# A nanobody against a Bacillales glutaredoxin family protein

The target was a glutaredoxin family protein from Bacillales: MEKKVVLWSSYTCQLCTDLKLFFEEHQITYENQDMKKDDSLRDIIEAKYGIRKAPVVEVGDDVVIGGGQWSEENWKQLKELLNLSEAVK

The starting nanobody, numbered sequentially along its chain, was: QVQLQESGGGLVQAGDSLRLSCAASGRISGISSMGWFRQAPGKEREFVAASNTSPVYRDSVKGRFTISRNNAKNTVYLQMNSLKPEDTAVYYCVAFVIDPSSDYSFIRMKDYWGQGTQVTVSS

In silico complex, binder last:
């Protein structure tokens, strides 16, 4: 089974826009959960992860938590989960 | 694996109170938070409340519902006061569990669900 990708986002968040462009450029199917359009979604990620800020990316059961920032380490983690790490071959 | 056992549902009248309980058993050491979702017929499952670092509530139940947790018993409670017909639903307990295969590179979270308990609020 292919892993489900979920982006917990805000439409005013540039980091979230960068993530959407990344997913589209790499043809990654993802579900967008826009917490600015539906504030109740913030309650869900607070319940699960203890934070209320985008971005948060789930890949199957794995999660990369930006929480108001998105670092180079977050990119590295995400690319590894998506099998998009730097290819040697 | 985590098993969840719910109790406390029933048929009540508008304005009444109910208290739901959910006891966790099994590999409980990784439970990060516990809470409640609900689903009315023909609707999607929706978040109700959870006990994480602090309580989290959906707006429509704030002030009426109170979540509490007894960590020694691995049990979460939902006190539901001033019930309305719109609260009618099957209430599902959930536990969010950090998987022991997590490492400092990745956090892996699994969710476990109870079978549900029916709450019916008549007008």
């Amino acid at each position: 089974m292919e892993k489900k990708v979920v982006l917990w986002s805000s439409y005013t968040c540039q980091l979230c826009t960068d993530l959407k462009l990344f997913f589209e450029e790499h043809q990654i199917t993802y579900e967008n959960q826009d917490m600015k359009k539906d504030d109740s979604l913030r309650d869900i990620i607070e319940a699960k992860y203890g934070i209320r800020k985008a971005p948060v990316v789930e890949v199957g059961d794995d999660v990369v938590i930006g929480g108001g920032q998105w670092s180079e380490e977050n990119w590295k983690q995400l690319k590894e989960l998506l099998n998009l790490s730097e290819a040697v071959k | 694996q985590v098993q969840l056992q719910e109790s406390g549902g029933g048929l009540v009248q508008a304005g009444d109170s109910l208290r739901l309980s959910c006891a966790a058993s099994g590999r409980i050491s990784g439970i990060s938070s516990m809470g409640w979702f609900r689903q009315a017929p023909g609707k999607e499952r929706e978040f109700v409340a959870a006990s994480n670092t602090s309580p989290v509530y959906r707006d429509s139940v704030k002030g009426r519902f109170t979540i509490s947790r007894n960590n020694a018993k691995n049990t979460v409670y939902l006190q539901m006061n001033s019930l309305k017909p719109e609260d009618t639903a099957v209430y599902y307990c959930v536990a969010f569990v950090i998987d022991p295969s997590s490492d400092y590179s990745f956090i892996r979270m699994k969710d476990y669900w109870g079978q549900g308990t029916q709450v019916t609020v008549s007008s």

All structures and binding effects were computed with a model rather than measured.

## Contacts across the CDR loops

The first variant changed the nanobody's Tyr57 to Trp and Lys110 to Val, and predicted affinity decreased. Either ring at 57 only grazed target Asp43. Valine at 110 still touched target Asp61 but gave up lysine's salt bridge, probably the costlier change.

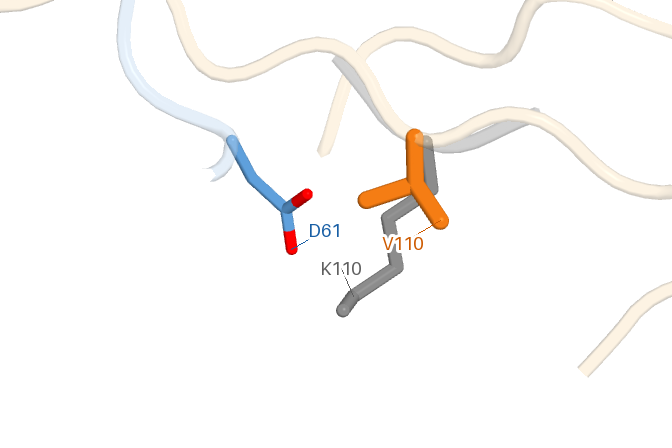
Lys110 to Val beside target Asp61, with the old side chain gray, the new orange and the target blue. Here and below, any dashes link polar atoms that lie close in one sampled model; the text follows the consensus of the predictions, so the two can differ.

With Arg58 to Tyr and Phe96 to Leu, computed binding went down sharply. Arg58 had only brushed target Asp43, whereas Phe96 had rested against the target's helical Ala47 and Lys48. No reliable pose emerged, so the lost ring was only a suspect.

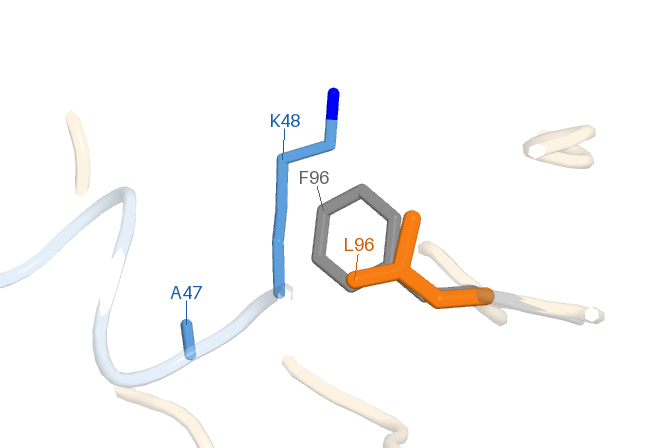
Phe96 to Leu, overlaid on the earlier pose beside target Ala47 and Lys48.

Next came Phe96 to Val with Phe106 to Gln, predicted to bind far more weakly. Phe106 had lain against target Gln77, Glu80 and Leu81, so CDR3 lost two contacting rings at once. The nanobody could not be placed with confidence.

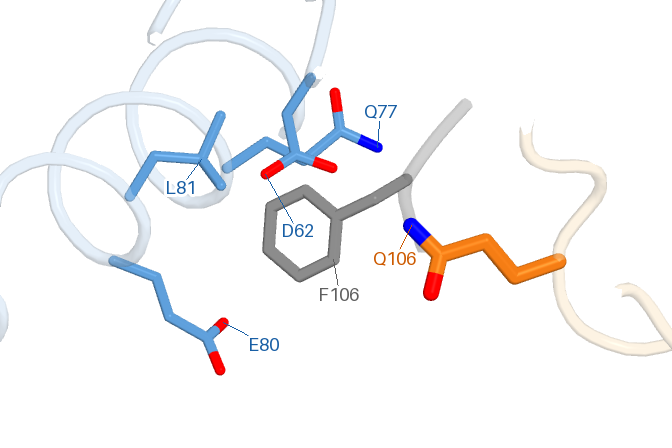
Phe106 to Gln, overlaid on the earlier pose near target Gln77, Glu80 and Leu81.

Combining Ser33 to Lys with Lys110 to Ile greatly decreased predicted affinity. This removed a small CDR1 side chain hydrogen-bonded to target Ala47's backbone, along with the charge paired with target Asp61. Either could have mattered; the new contacts were uncertain.

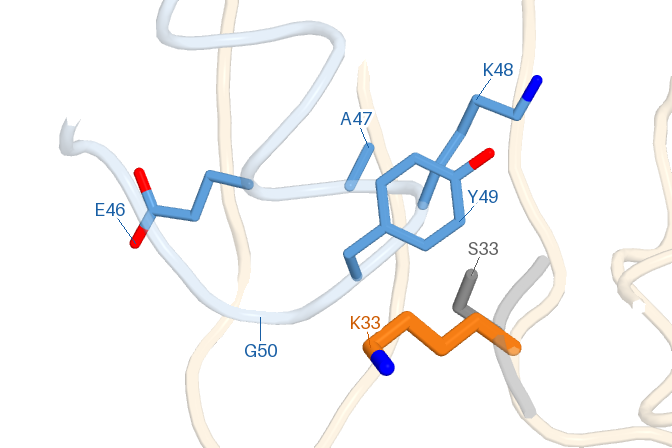
Ser33 to Lys beside target residues Glu46 through Gly50.

For Arg108 to Tyr with Lys110 to Thr, computed binding fell steeply. The original residues had formed salt bridges with target Asp62 and Asp61, respectively. There was no dependable pose, but neutral side chains plausibly suited this acidic patch less well.

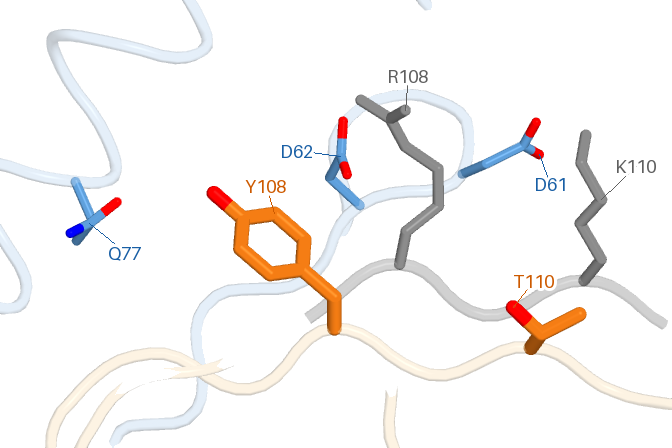
Arg108 to Tyr and Lys110 to Thr near target Asp61, Asp62 and Gln77.

## CDR3 along the target's strand, and nearby CDR2

The variant carrying Phe96 to Met and Ile107 to Tyr was predicted to bind much more weakly. Methionine still reached target Ala47 and Lys48. Tyrosine kept the backbone hydrogen bond to target Val63 but lost isoleucine's packing there, perhaps because its ring fitted the strand poorly. Neither substitution was tested alone.

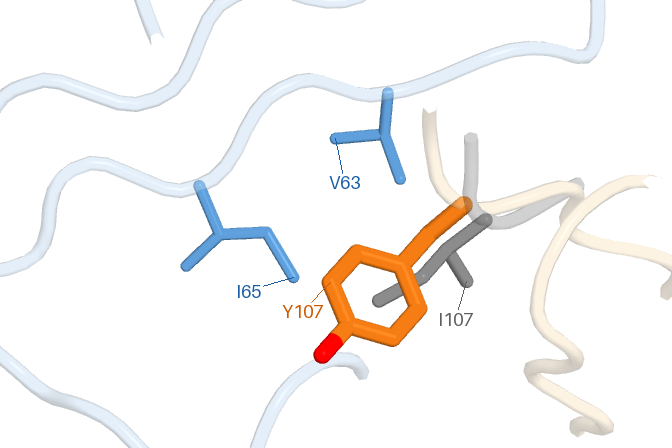
Ile107 to Tyr beside target Val63 and Ile65.

Val56 to Asn with Phe106 to Arg left predicted affinity about the same. In CDR2, asparagine replaced packing against target Asp43 with a hydrogen bond to its backbone. Arginine traded the ring's helix contacts for a salt bridge to target Asp62, although near the target's positive Lys3. Gains and losses may have balanced.

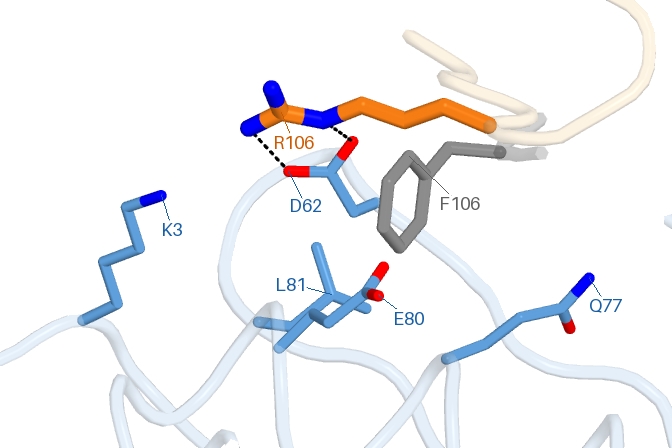
Phe106 to Arg among target Lys3, Asp62, Gln77, Glu80 and Leu81.

When Phe96 to Leu was paired with Ile107 to Val, computed binding dropped heavily. Both side chains shrank, one formerly against target Ala47 and Lys48, the other against target Val63, and no trustworthy pose resulted. Every variant lacking Phe96 had fared badly, suggesting that its ring mattered.

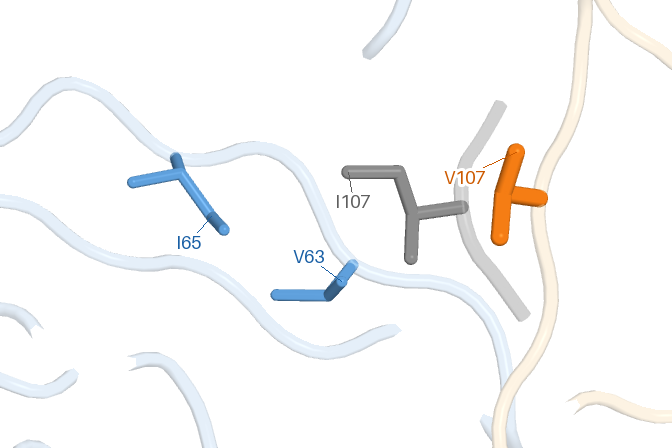
Ile107 to Val, overlaid on the earlier pose beside target Val63 and Ile65.

Predicted affinity held steady with Phe106 to Val and Met109 to Ala. Valine retained contact only with target Gln77. Alanine lost the packing against target Tyr49 but preserved the backbone hydrogen bond to target Asp61. New contacts may have compensated, including nanobody Ile98 against Tyr49 and nanobody Ile107 against target Ile65.

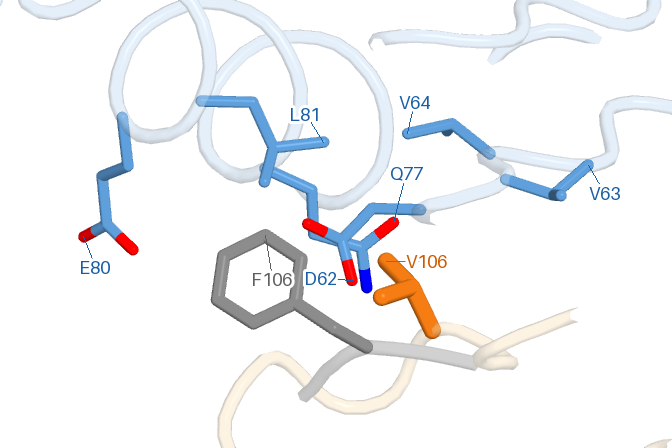
Phe106 to Val near target Val64, Gln77, Glu80 and Leu81.

Ala50 to Ile with Arg108 to His brought a large decrease in predicted affinity. Ala50 had sat against target Ala47, where isoleucine may have been too bulky, while mostly neutral histidine would poorly replace arginine's salt bridge to target Asp62. The pose was too uncertain to check either idea.

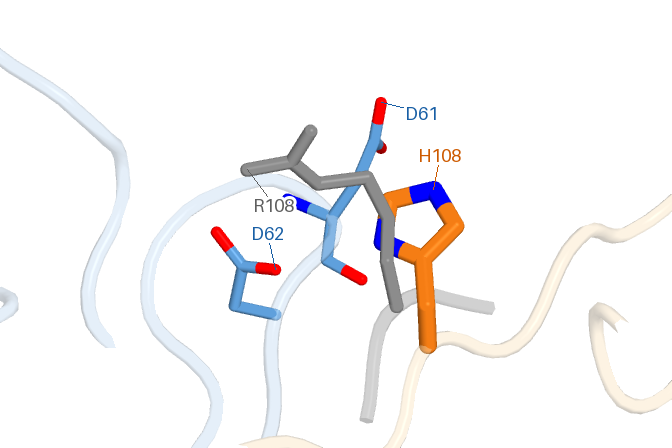
Arg108 to His beside target Asp61 and Asp62.

With Ile107 to Lys and Arg108 to Asn, the nanobody was predicted to bind more weakly. Lysine kept the backbone bond and packing with target Val63 and also reached target Ile65. Asparagine reduced the salt bridge with target Asp62 to a hydrogen bond, a possible cause, although nanobody Ser105 also lost its bond to target Gln77.

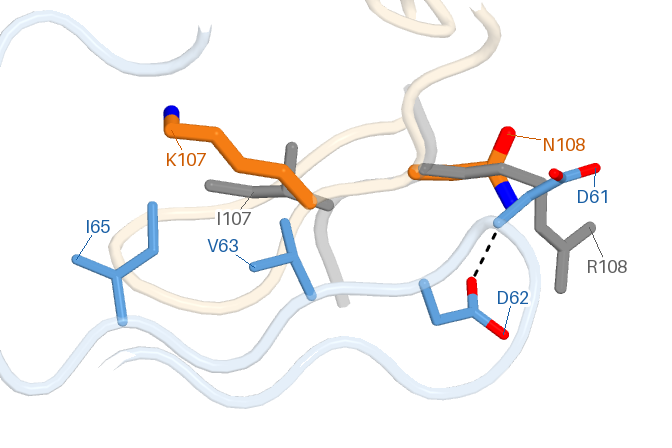
Ile107 to Lys and Arg108 to Asn along target Asp61, Asp62, Val63 and Ile65.

## CDR3 and the target's C-terminal helix

Tyr104 to Pro with Ser105 to Asn increased predicted affinity, and this variant replaced the starting design as the baseline. Neither residue at 104 made a lasting target contact, and position 105 kept its backbone hydrogen bond to target Gln77. Further along, nanobody Asp111 gained a salt bridge to target Lys48. Proline may have favored a useful loop shape, but the local contacts did not explain the gain.

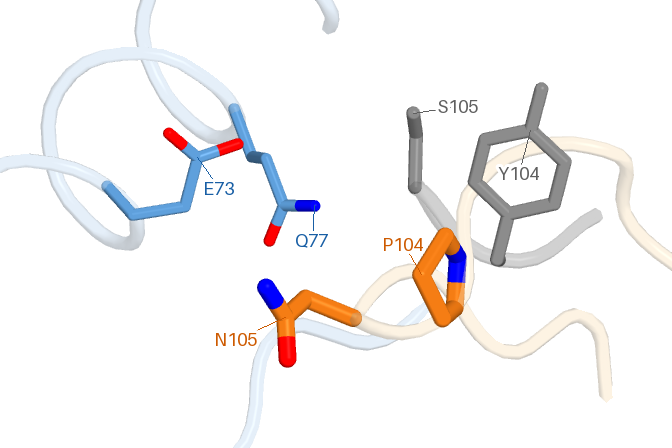
Tyr104 to Pro and Ser105 to Asn near target Glu73 and Gln77, with the old binder overlaid on the new pose.

On that baseline, Phe106 to Val with Met109 to Gly sent computed binding far down. Valine lost contact with target Leu81, and glycine lost the packing against target Lys48 and Tyr49 while keeping its backbone bond. Since valine had been tolerated alongside Ala109, glycine's flexibility was a likely culprit, though the surrounding loop also differed.

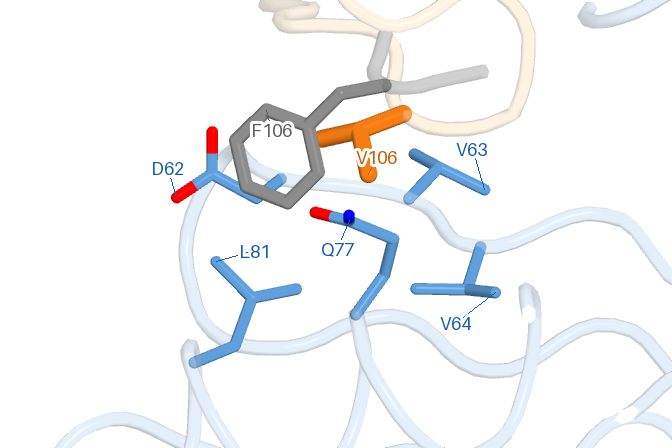
Phe106 to Val near target Asp62, Gln77 and Leu81.

Asp103 to Arg with Phe106 to Val was predicted to bind more tightly, and both substitutions joined the baseline. Aspartate had made no stable target contact. The longer, positive arginine formed a salt bridge with target Glu80, hydrogen-bonded to target Gln77 and lay against target Leu81. Valine left Leu81 and touched target Asp62, while nanobody Pro104 settled against target Glu73 and Gln77. Arginine seemed to cover surface that the ring had vacated, so the two substitutions may have worked together.

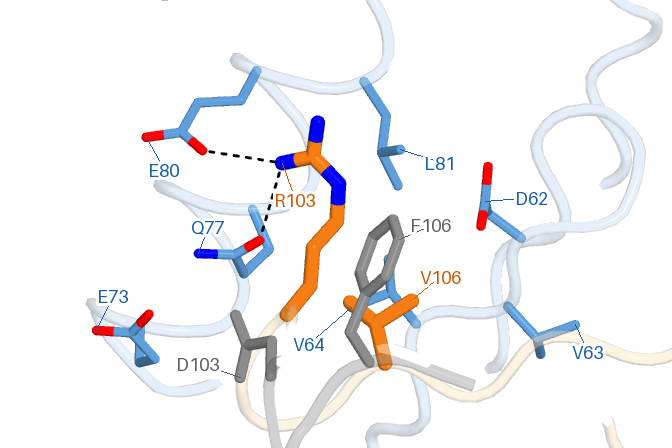
Asp103 to Arg and Phe106 to Val near target Asp62, Glu73, Gln77, Glu80 and Leu81.

## CDR1 and CDR2 around target Ala47

With Ser32 to Phe and Val56 to Ile, computed binding went up, and both were carried forward. Serine had only skimmed target Lys48, whereas phenylalanine spread across target Ala47, Lys48, Tyr49 and Gly50. Isoleucine kept valine's contacts with target Asp43 and Glu46 and added Ala47. The extra nonpolar coverage apparently outweighed the contacts that nanobody Phe47 and Asn52 lost with Ala47.

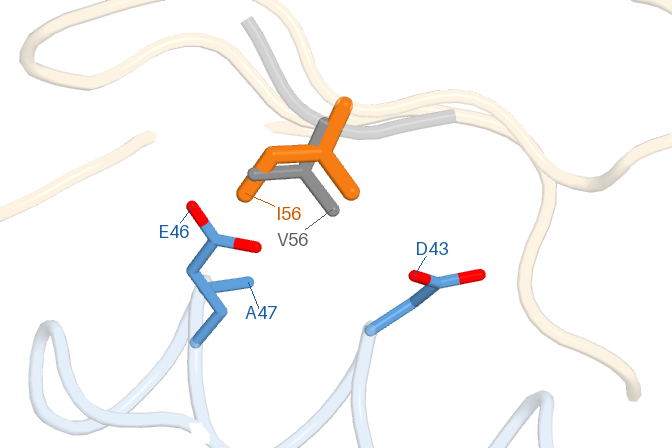
Val56 to Ile beside target Asp43, Glu46 and Ala47.

Changing Asn52 to Ser and Ser54 to Asn made little difference to predicted affinity, and the baseline stayed. Position 52 lost its hydrogen bond to target Glu46's backbone, suggesting that this bond contributed little. Neither residue at 54 consistently touched the target.

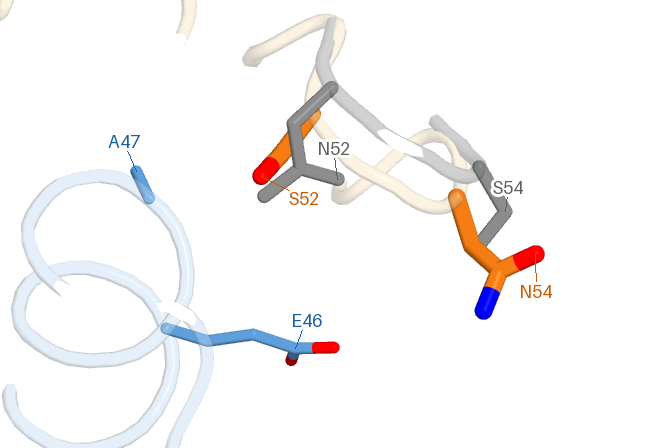
Asn52 to Ser and Ser54 to Asn near target Glu46 and Ala47.

## The whole interface

The best design carried Ser32 to Phe, Val56 to Ile, Asp103 to Arg, Tyr104 to Pro, Ser105 to Asn and Phe106 to Val. It had a confidently modelled interface and was predicted to bind far more tightly than the start.

Its sequence was: QVQLQESGGGLVQAGDSLRLSCAASGRISGIFSMGWFRQAPGKEREFVAASNTSPIYRDSVKGRFTISRNNAKNTVYLQMNSLKPEDTAVYYCVAFVIDPSSRPNVIRMKDYWGQGTQVTVSS

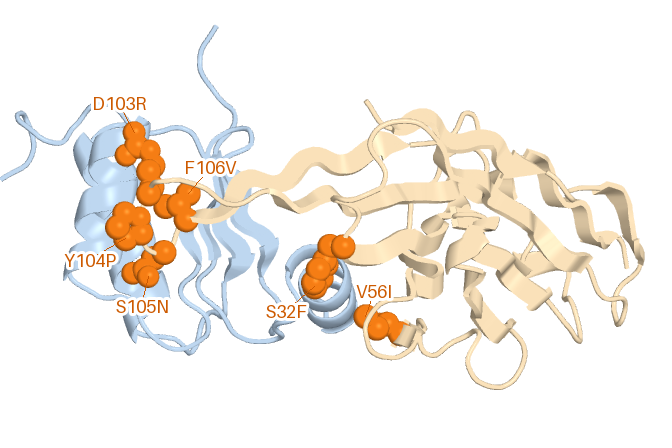
The final complex, with the target pale blue, the nanobody pale orange and substituted side chains as orange spheres.

Around target Ala47, the predictions favored a nonpolar cover: aromatic rings at nanobody positions 32 and 96 and isoleucine at 56, with small residues retained at 33 and 50. Along the target's strand, they favored backbone pairing through nanobody Asn105, Ile107 and Met109, with positive side chains at 108 and 110 facing target Asp62 and Asp61. At the C-terminal helix, they favored nanobody Arg103 reaching target Glu80, accompanied by proline at 104 and valine at the fairly tolerant position 106.

Because substitutions came in pairs, these individual preferences remained inferences. Within that limit, the predictions argued against replacing the nanobody's Phe96, neutralizing 108 or 110, adding bulk at 33 or 50, or placing tyrosine at 107 or glycine at 109.